A phenylalanine on a loop, beside a glycine-rich stretch, marked the binding site on the target, a bacterial pyruvate/ketoisovalerate oxidoreductase catalytic domain-containing protein. The structures here were generated by a model, and effects on binding were predicted from them, not measured.

Target sequence: MPDSNGNLTSATTQVRFGGVGGQGIVLAGRLLGKAAALFDDKEAVVTQTYGPEARGGAARTDVIISDSTVDYPFVTNADVLAVLFQEAYGKFRPGLKPGGTLIFDEGLVQPGADDKAVRGVPATKIAEELGNRLAANVVILGYLVGKTGVVSRESVEEAIRATLKEKIVDLNLQALDAGIKLAQSNGSS

Starting minibinder, 67 residues: MSEEKRKEYLSALEDYEMYKSKYNGFKALYERLKKEGNAKQYGIDYLKAMMKDTQKDMKEAIEEMNQ

Modelled complex:
Amino acid sequence: MPDSNGNLTSATTQVRFGGVGGQGIVLAGRLLGKAAALFDDKEAVVTQTYGPEARGGAARTDVIISDSTVDYPFVTNADVLAVLFQEAYGKFRPGLKPGGTLIFDEGLVQPGADDKAVRGVPATKIAEELGNRLAANVVILGYLVGKTGVVSRESVEEAIRATLKEKIVDLNLQALDAGIKLAQSNGSS
Amino acid sequence: MSEEKRKEYLSALEDYEMYKSKYNGFKALYERLKKEGNAKQYGIDYLKAMMKDTQKDMKEAIEEMNQ
């Protein structure tokens, strides 16, 4: 379906969050999916994978976002891969499409040779400076939104307000803002 | 117990269970890396810090439940 300039737009974006238990990758995926489905007039499916790796190993949360209909609910080759720990990078990097977007916490992931030019995100450091390392997942989410525009910033803000306990909403809105601003900064340089 | 106090207790219990789950996840990975001889692997200090942070959060939630 071409836009007004005749350019084809992607009907579906495949997003994968990778990390380890406790890092909140499930919540990040659910916030993104909720933002898309409830606040950005899109269709979204969120799935998470359990298995031996979920017991002290790498885990993932997958989000399919479509401007129209989600025809297949599973990520096959990611358009966007966001990883929060080294083991998840190693496991899930092969599933990133050629030319796809790689996002990673530079404090916890050392990229391989083919990804050395990809600029990292100091997500855990930013979250710590904001007052809670556990908000690193939302810093990463903010960077993803700012870099890809898969959903609007406002839609993610609404998802945060609708999902999180009132006492942690402000921290997570700050984490989101920090990630978005960093994506804009990195895109300029 | 008033309705407001009951809601506060249940909210603190949810927090406790969430932080316990996060702690267990970080601990399991830390112990696996030590068992495999990977204690010097990238991120080990992060796991220690996260275990300490989540233990503190669990203690605070327990204090909230006992008000």

The binder's first helix ran from target K165 and K167 past L134 to the glycine-rich loop, V20 to G24. Its second helix faced target L108, R133 and that phenylalanine, F85. Each mutant was built on and compared with the working design, the best up to that point.

The first mutant combined D15N and D53S. Binder D15 had formed salt bridges with target K165 and K167, and D53 with target R133. Bearing these substitutions, the binder was predicted to bind less strongly. No reliable pose emerged, but both replacements were neutral, so lost charge pairing was a plausible cause.

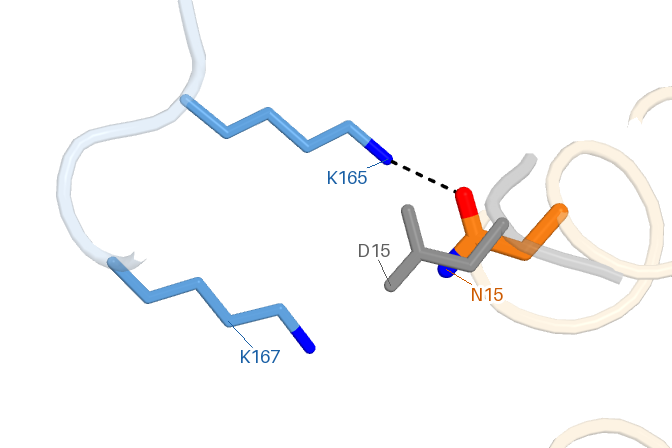
D15N near target K165 and K167, with the old side chain gray, the new one orange and target residues blue. In every panel, a dashed line is a polar contact in that particular model; the text follows the consensus of the predictions, so the two can differ.

E14Q, L47K and A49S came next. Binder E14 had paired with target K165, L47 had rested on target F85, and A49 had grazed target R133. For this mutant, predicted binding was much lower. The model could not place it with confidence. Neutralizing an acid and putting a charge beside an aromatic ring were both possible costs.

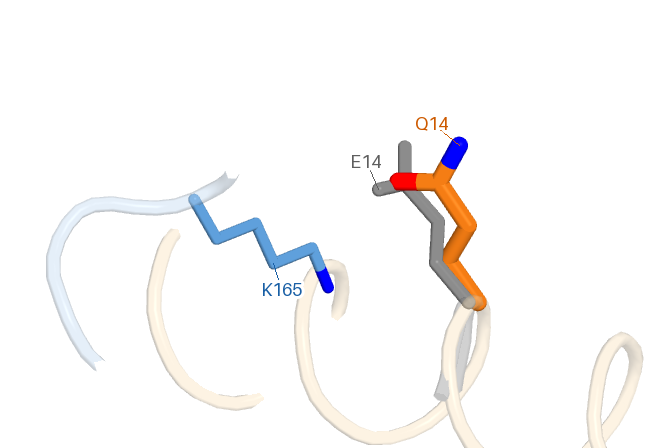
E14Q near target K165, with the mutant laid onto the earlier design's pose.

G25D, L29M and L47I changed both helices. Binder G25 had brushed target G21, L29 had lain against target V20 and F85, and L47 against F85. The binder bearing all three far outperformed the working design in the prediction and replaced it. D25 touched target G21, hydrogen-bonded to the G22 backbone and formed a salt bridge with R55. M29 met target V20, G56 and G57, while I47 stayed on F85. The aspartate's polar contacts offered a likely explanation, though it was not tested alone.

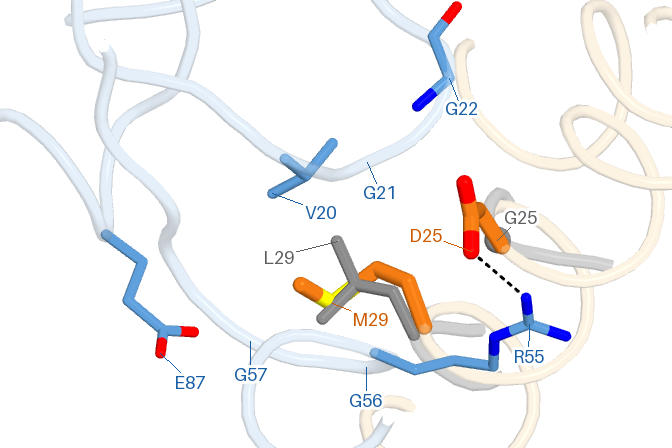
L29M and G25D among target V20, G21, G22, R55, G56 and G57.

Another mutant carried D25F, R32E and D53L. Binder D25 had engaged target G21, G22 and R55, R32 had bonded to the target's G56 backbone and E87, and D53 had paired with target R133. In this mutant, predicted recognition of the target was far poorer. Its pose was uncertain. Each mutation removed a salt-bridge partner, and E32 may also have been repelled by target E87.

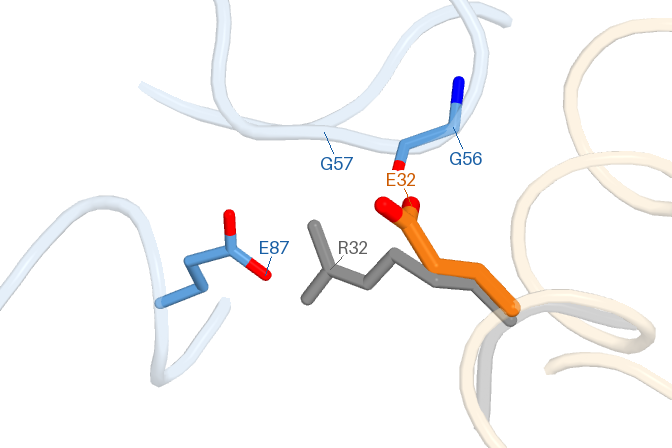
R32E near target G56, G57 and E87, with the mutant laid onto the earlier design's pose.

I47L restored the original leucine where isoleucine had contacted target F85. With this substitution, the binder was expected to bind more strongly, and it became the working design. L47 also touched F85, while binder M29 gained contact with F85 and binder F26 with target L134. Leucine branches farther from the backbone and suits helices better, which may have helped its neighbors settle.

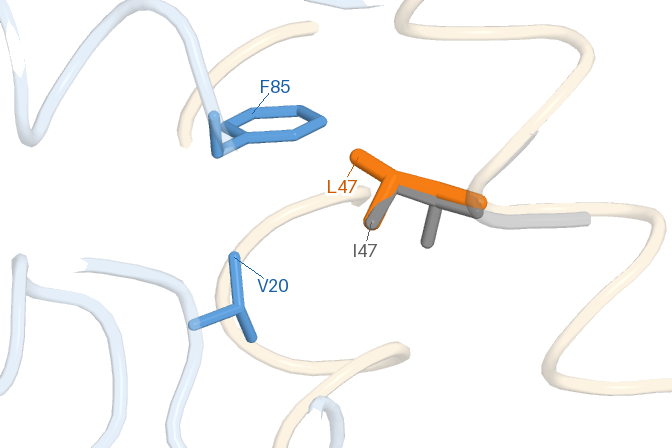
I47L beside target V20 and F85.

K40Q altered a binder loop residue that had hydrogen-bonded to target Q110. For K40Q, computed binding was about steady, and K40 was retained. The glutamine lay against target Q86 instead, suggesting that the original bond was dispensable or that the new contact offset its loss.

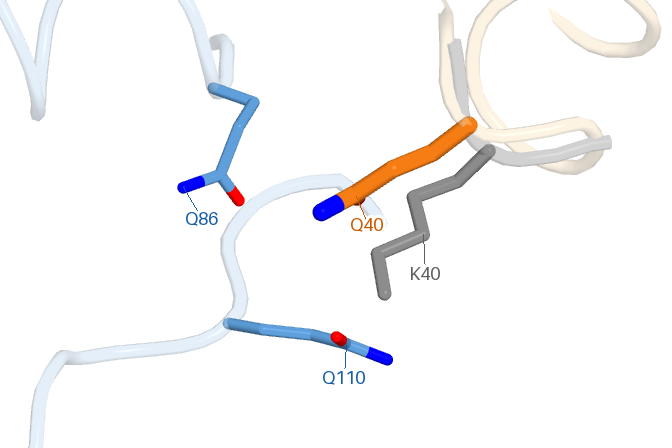
K40Q with target Q86 and Q110.

Y46L replaced a binder tyrosine that had hydrogen-bonded to target Q23 and nestled against Q23, F85, L108 and T124. The binder bearing Y46L was predicted to underperform the working design by a wide margin. Leucine still reached L108 and T124, but not Q23 or F85, and binder Y19 and K22 lost target L134. The position apparently needed the ring's reach, its hydroxyl or both.

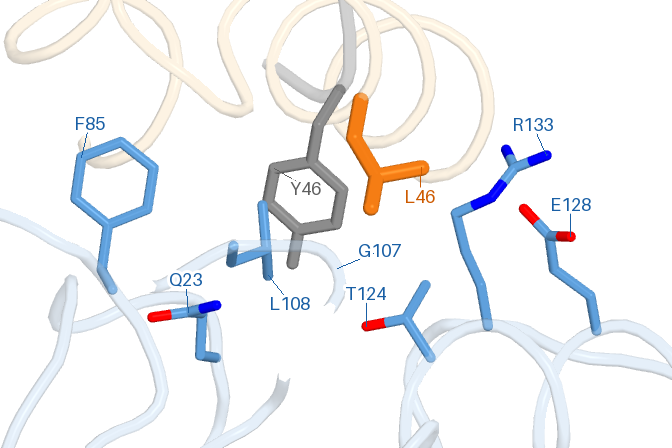
Y46L among target Q23, F85, L108 and T124.

L33V, Y42R and L47F were tried together. Binder L33 had touched target F85 and E87, Y42 had covered target G107, L108 and Q110, and L47 had met F85. In this mutant, modelled recognition was poorer. V33 made no lasting contact and R42 only skimmed the target, although F47 reached V20 as well as F85. Lost packing at binder positions 33 and 42 may have outweighed anything the new ring added.

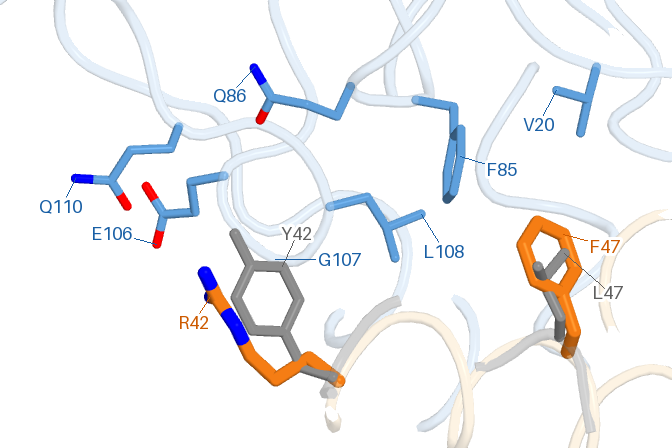
Y42R and L47F near target V20, F85, G107, L108 and Q110.

E14W and L33A removed the binder glutamate paired with target K165 and the leucine against target F85 and E87. Bearing both, the binder was predicted to bind far less strongly. It adopted a different pose, with W14 on another patch that included target K34, A37, L38 and V46, and A33 without steady contact. Losing two well-separated anchors probably undermined the original placement.

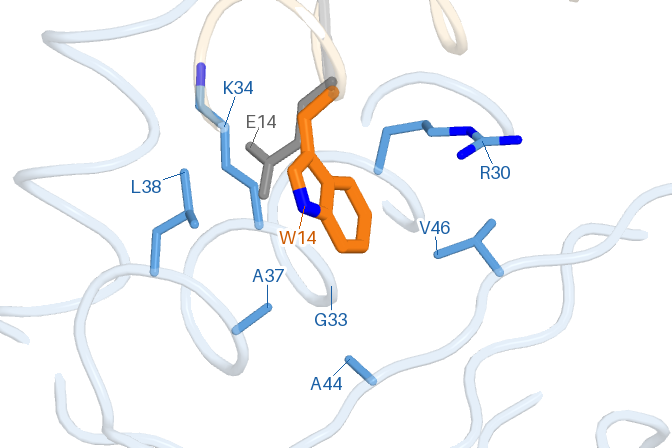
E14W near target K34, A37, L38 and V46, with the old binder laid onto the new pose.

Y42M and Y46V replaced two binder tyrosines, the first against target G107, L108 and Q110, the second against target Q23, F85, L108 and T124. For this pair, predicted binding was lower. M42 kept its predecessor's partners and added target V109, whereas V46 held only L108. As with Y46L, losing Q23 and F85 was the likely cost, though the contacts did not explain why this drop was smaller.

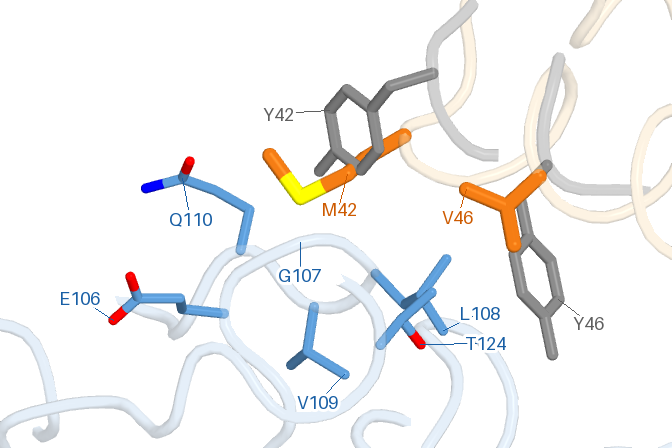
Y42M and Y46V near target G107, L108, V109, Q110 and T124, with the old binder laid onto the new pose.

D25N and F26Y changed adjacent binder residues. D25 had engaged target G21, G22 and R55, and F26 had lain across target V20, G22, Q23 and L134. The binder bearing both fell far short of the working design in the prediction. N25 bonded to the G21 backbone but lost R55, while Y26 touched only G22, bonding to its backbone. Binder S11, E14 and D15 also lost bonds to the target lysines. The missing charge or the added hydroxyl may have unseated the first helix.

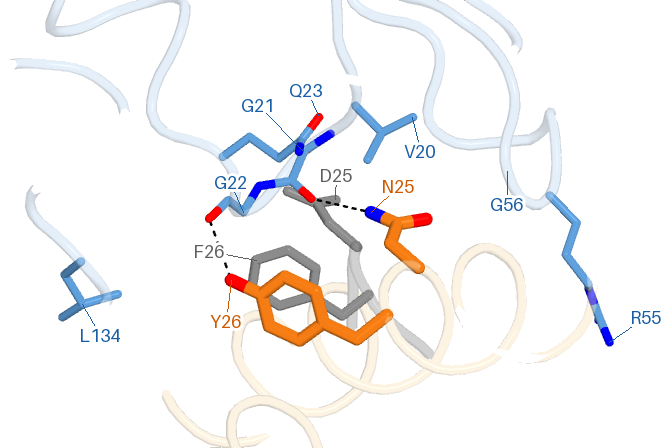
D25N and F26Y among target V20, G21, G22, Q23, R55 and L134.

A49E lengthened a binder residue that had only brushed target R133. In the A49E mutant, predicted recognition was essentially intact, and the working design kept its alanine. The glutamate leaned on R133 without forming a salt bridge, perhaps adding little because binder D53 already paired with that arginine.

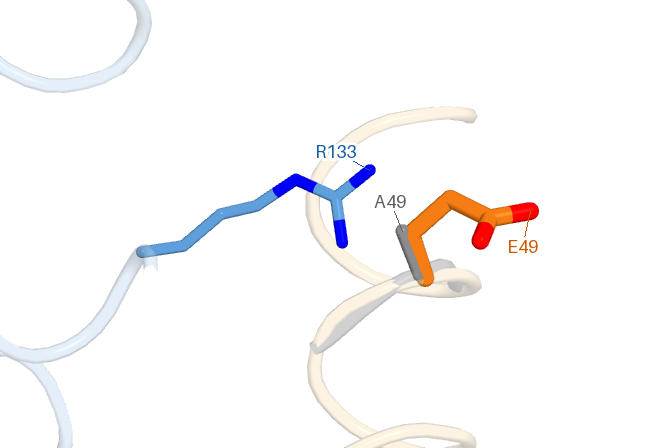
A49E beside target R133.

E14K, Y19N and D53E formed the next mutant. Binder E14 had paired with target K165, Y19 had touched target L134, and D53 had paired with target R133. With these substitutions, the binder was expected to bind much less strongly. E53 preserved its salt bridge, but K14 and N19 made no stable contact. The pose shifted, and binder S11 and D15 lost their bonds to K165. Repulsion between lysines and lost packing against L134 were both plausible causes.

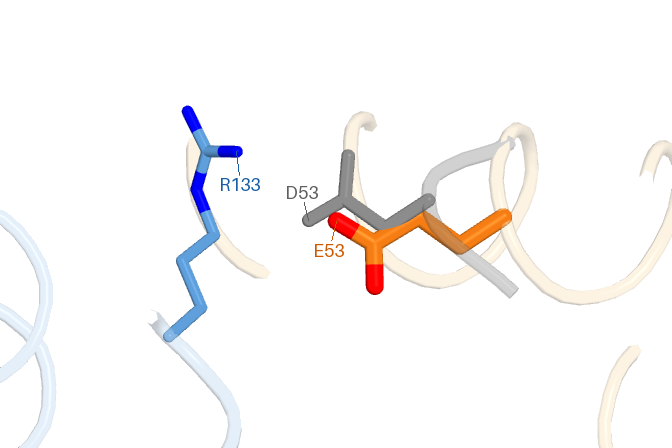
D53E beside target R133.

S11G and F26L were then combined. Binder S11 had hydrogen-bonded to target K165, and F26 had spanned target V20, G22, Q23 and L134. For this mutant, computed binding was far lower. G11 scarcely reached K165, L26 retained only G22, and binder E14, D15 and Y19 lost contacts too. Leucine seemed a poor substitute for the flat ring, and glycine may have loosened the helix.

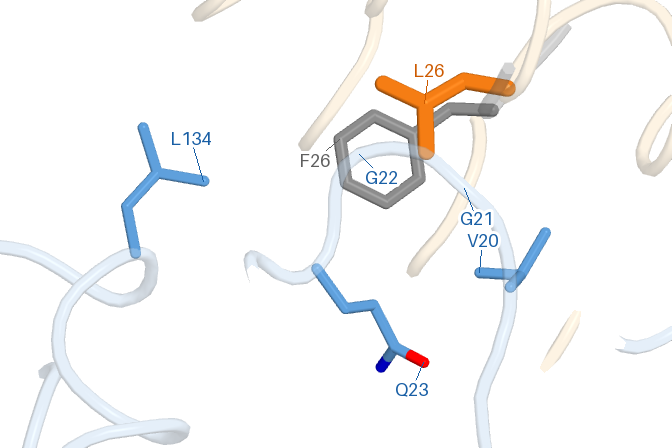
F26L, from the mutant with S11G, among target V20, G22, Q23 and L134.

F26L was also paired with R32K, changing the same ring and a binder arginine that had bonded to the target's G56 backbone. The binder bearing this pair was predicted to underperform the working design badly. L26 again held only target G22, K32 just grazed G56, and binder S11, E14 and D15 lost bonds to the target lysines. That distant loosening accompanied every replacement of F26, suggesting that the ring positioned the helix, although it was never mutated alone.

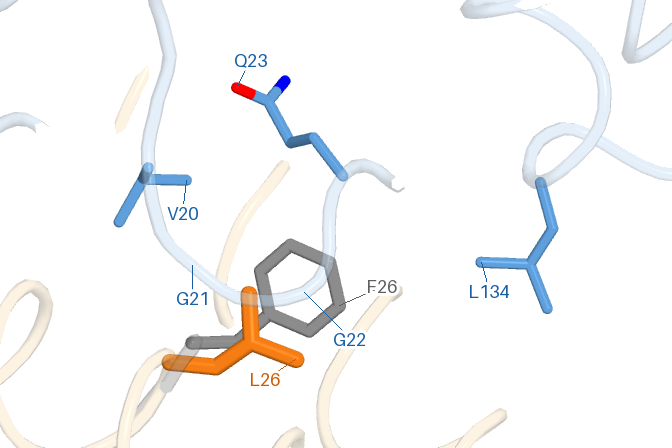
F26L, from the mutant with R32K, among target V20, G22, Q23 and L134.

M29L and G43E followed. Binder M29 had contacted target V20, G57, F85 and E87, while G43 had made only glancing contact with F85. In this mutant, predicted recognition was better, and it became the working design. L29 sat against V20 and F85, and E43 also lay against F85, presumably through its nonpolar stem. Extra coverage of that ring or a steadier helix without glycine could have helped, but neither mutation was isolated.

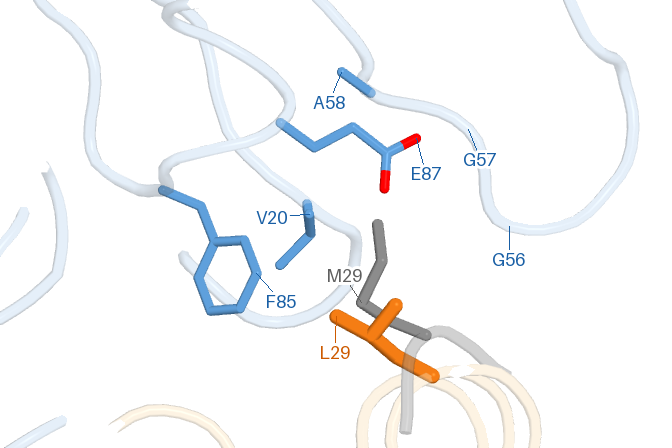
M29L among target V20, G56, G57, F85 and E87.

That design was the best overall, with far stronger predicted binding than the start. Since binder positions 29 and 47 had returned to leucine, it differed only by G25D and G43E.

Final sequence: MSEEKRKEYLSALEDYEMYKSKYNDFKALYERLKKEGNAKQYEIDYLKAMMKDTQKDMKEAIEEMNQ

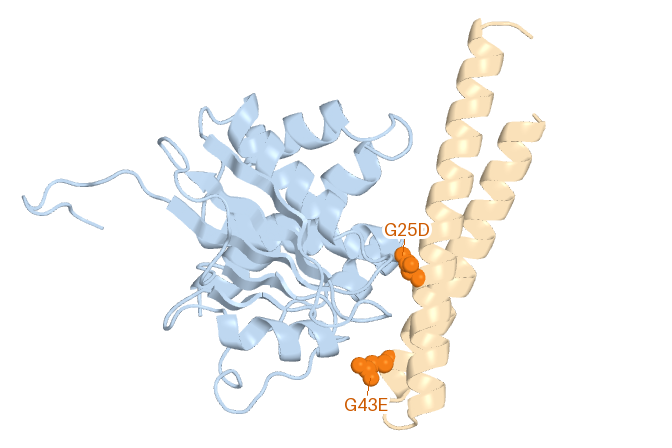
The whole final complex, with the target pale blue, the binder pale orange and side chains that differ from the start as orange spheres.

The predictions favored an aromatic core, with binder F26 across target G22, Q23 and L134, and binder Y46 bonded to target Q23 and lying against F85, L108 and T124. Around target F85 they favored binder L29, L33 and E43. Leucine was preferred to isoleucine at binder position 47, although its direct contact was absent from the final model. Aspartate was favored at binder position 25, by the glycine-rich loop, though its bridge to target R55 was likewise absent at the end.

Around that core, the predictions favored complementary polar groups: binder S11, E14 and D15 toward the target lysines, an acid at position 53 toward target R133, and binder R32 toward target G56 and E87. Binder positions 40 and 49 tolerated the changes tried. The things to avoid, judged mostly from combined mutations, were neutralizing or reversing those charges, shortening L33, adding a hydroxyl to F26, and trading F26 or Y46 for a smaller aliphatic side chain.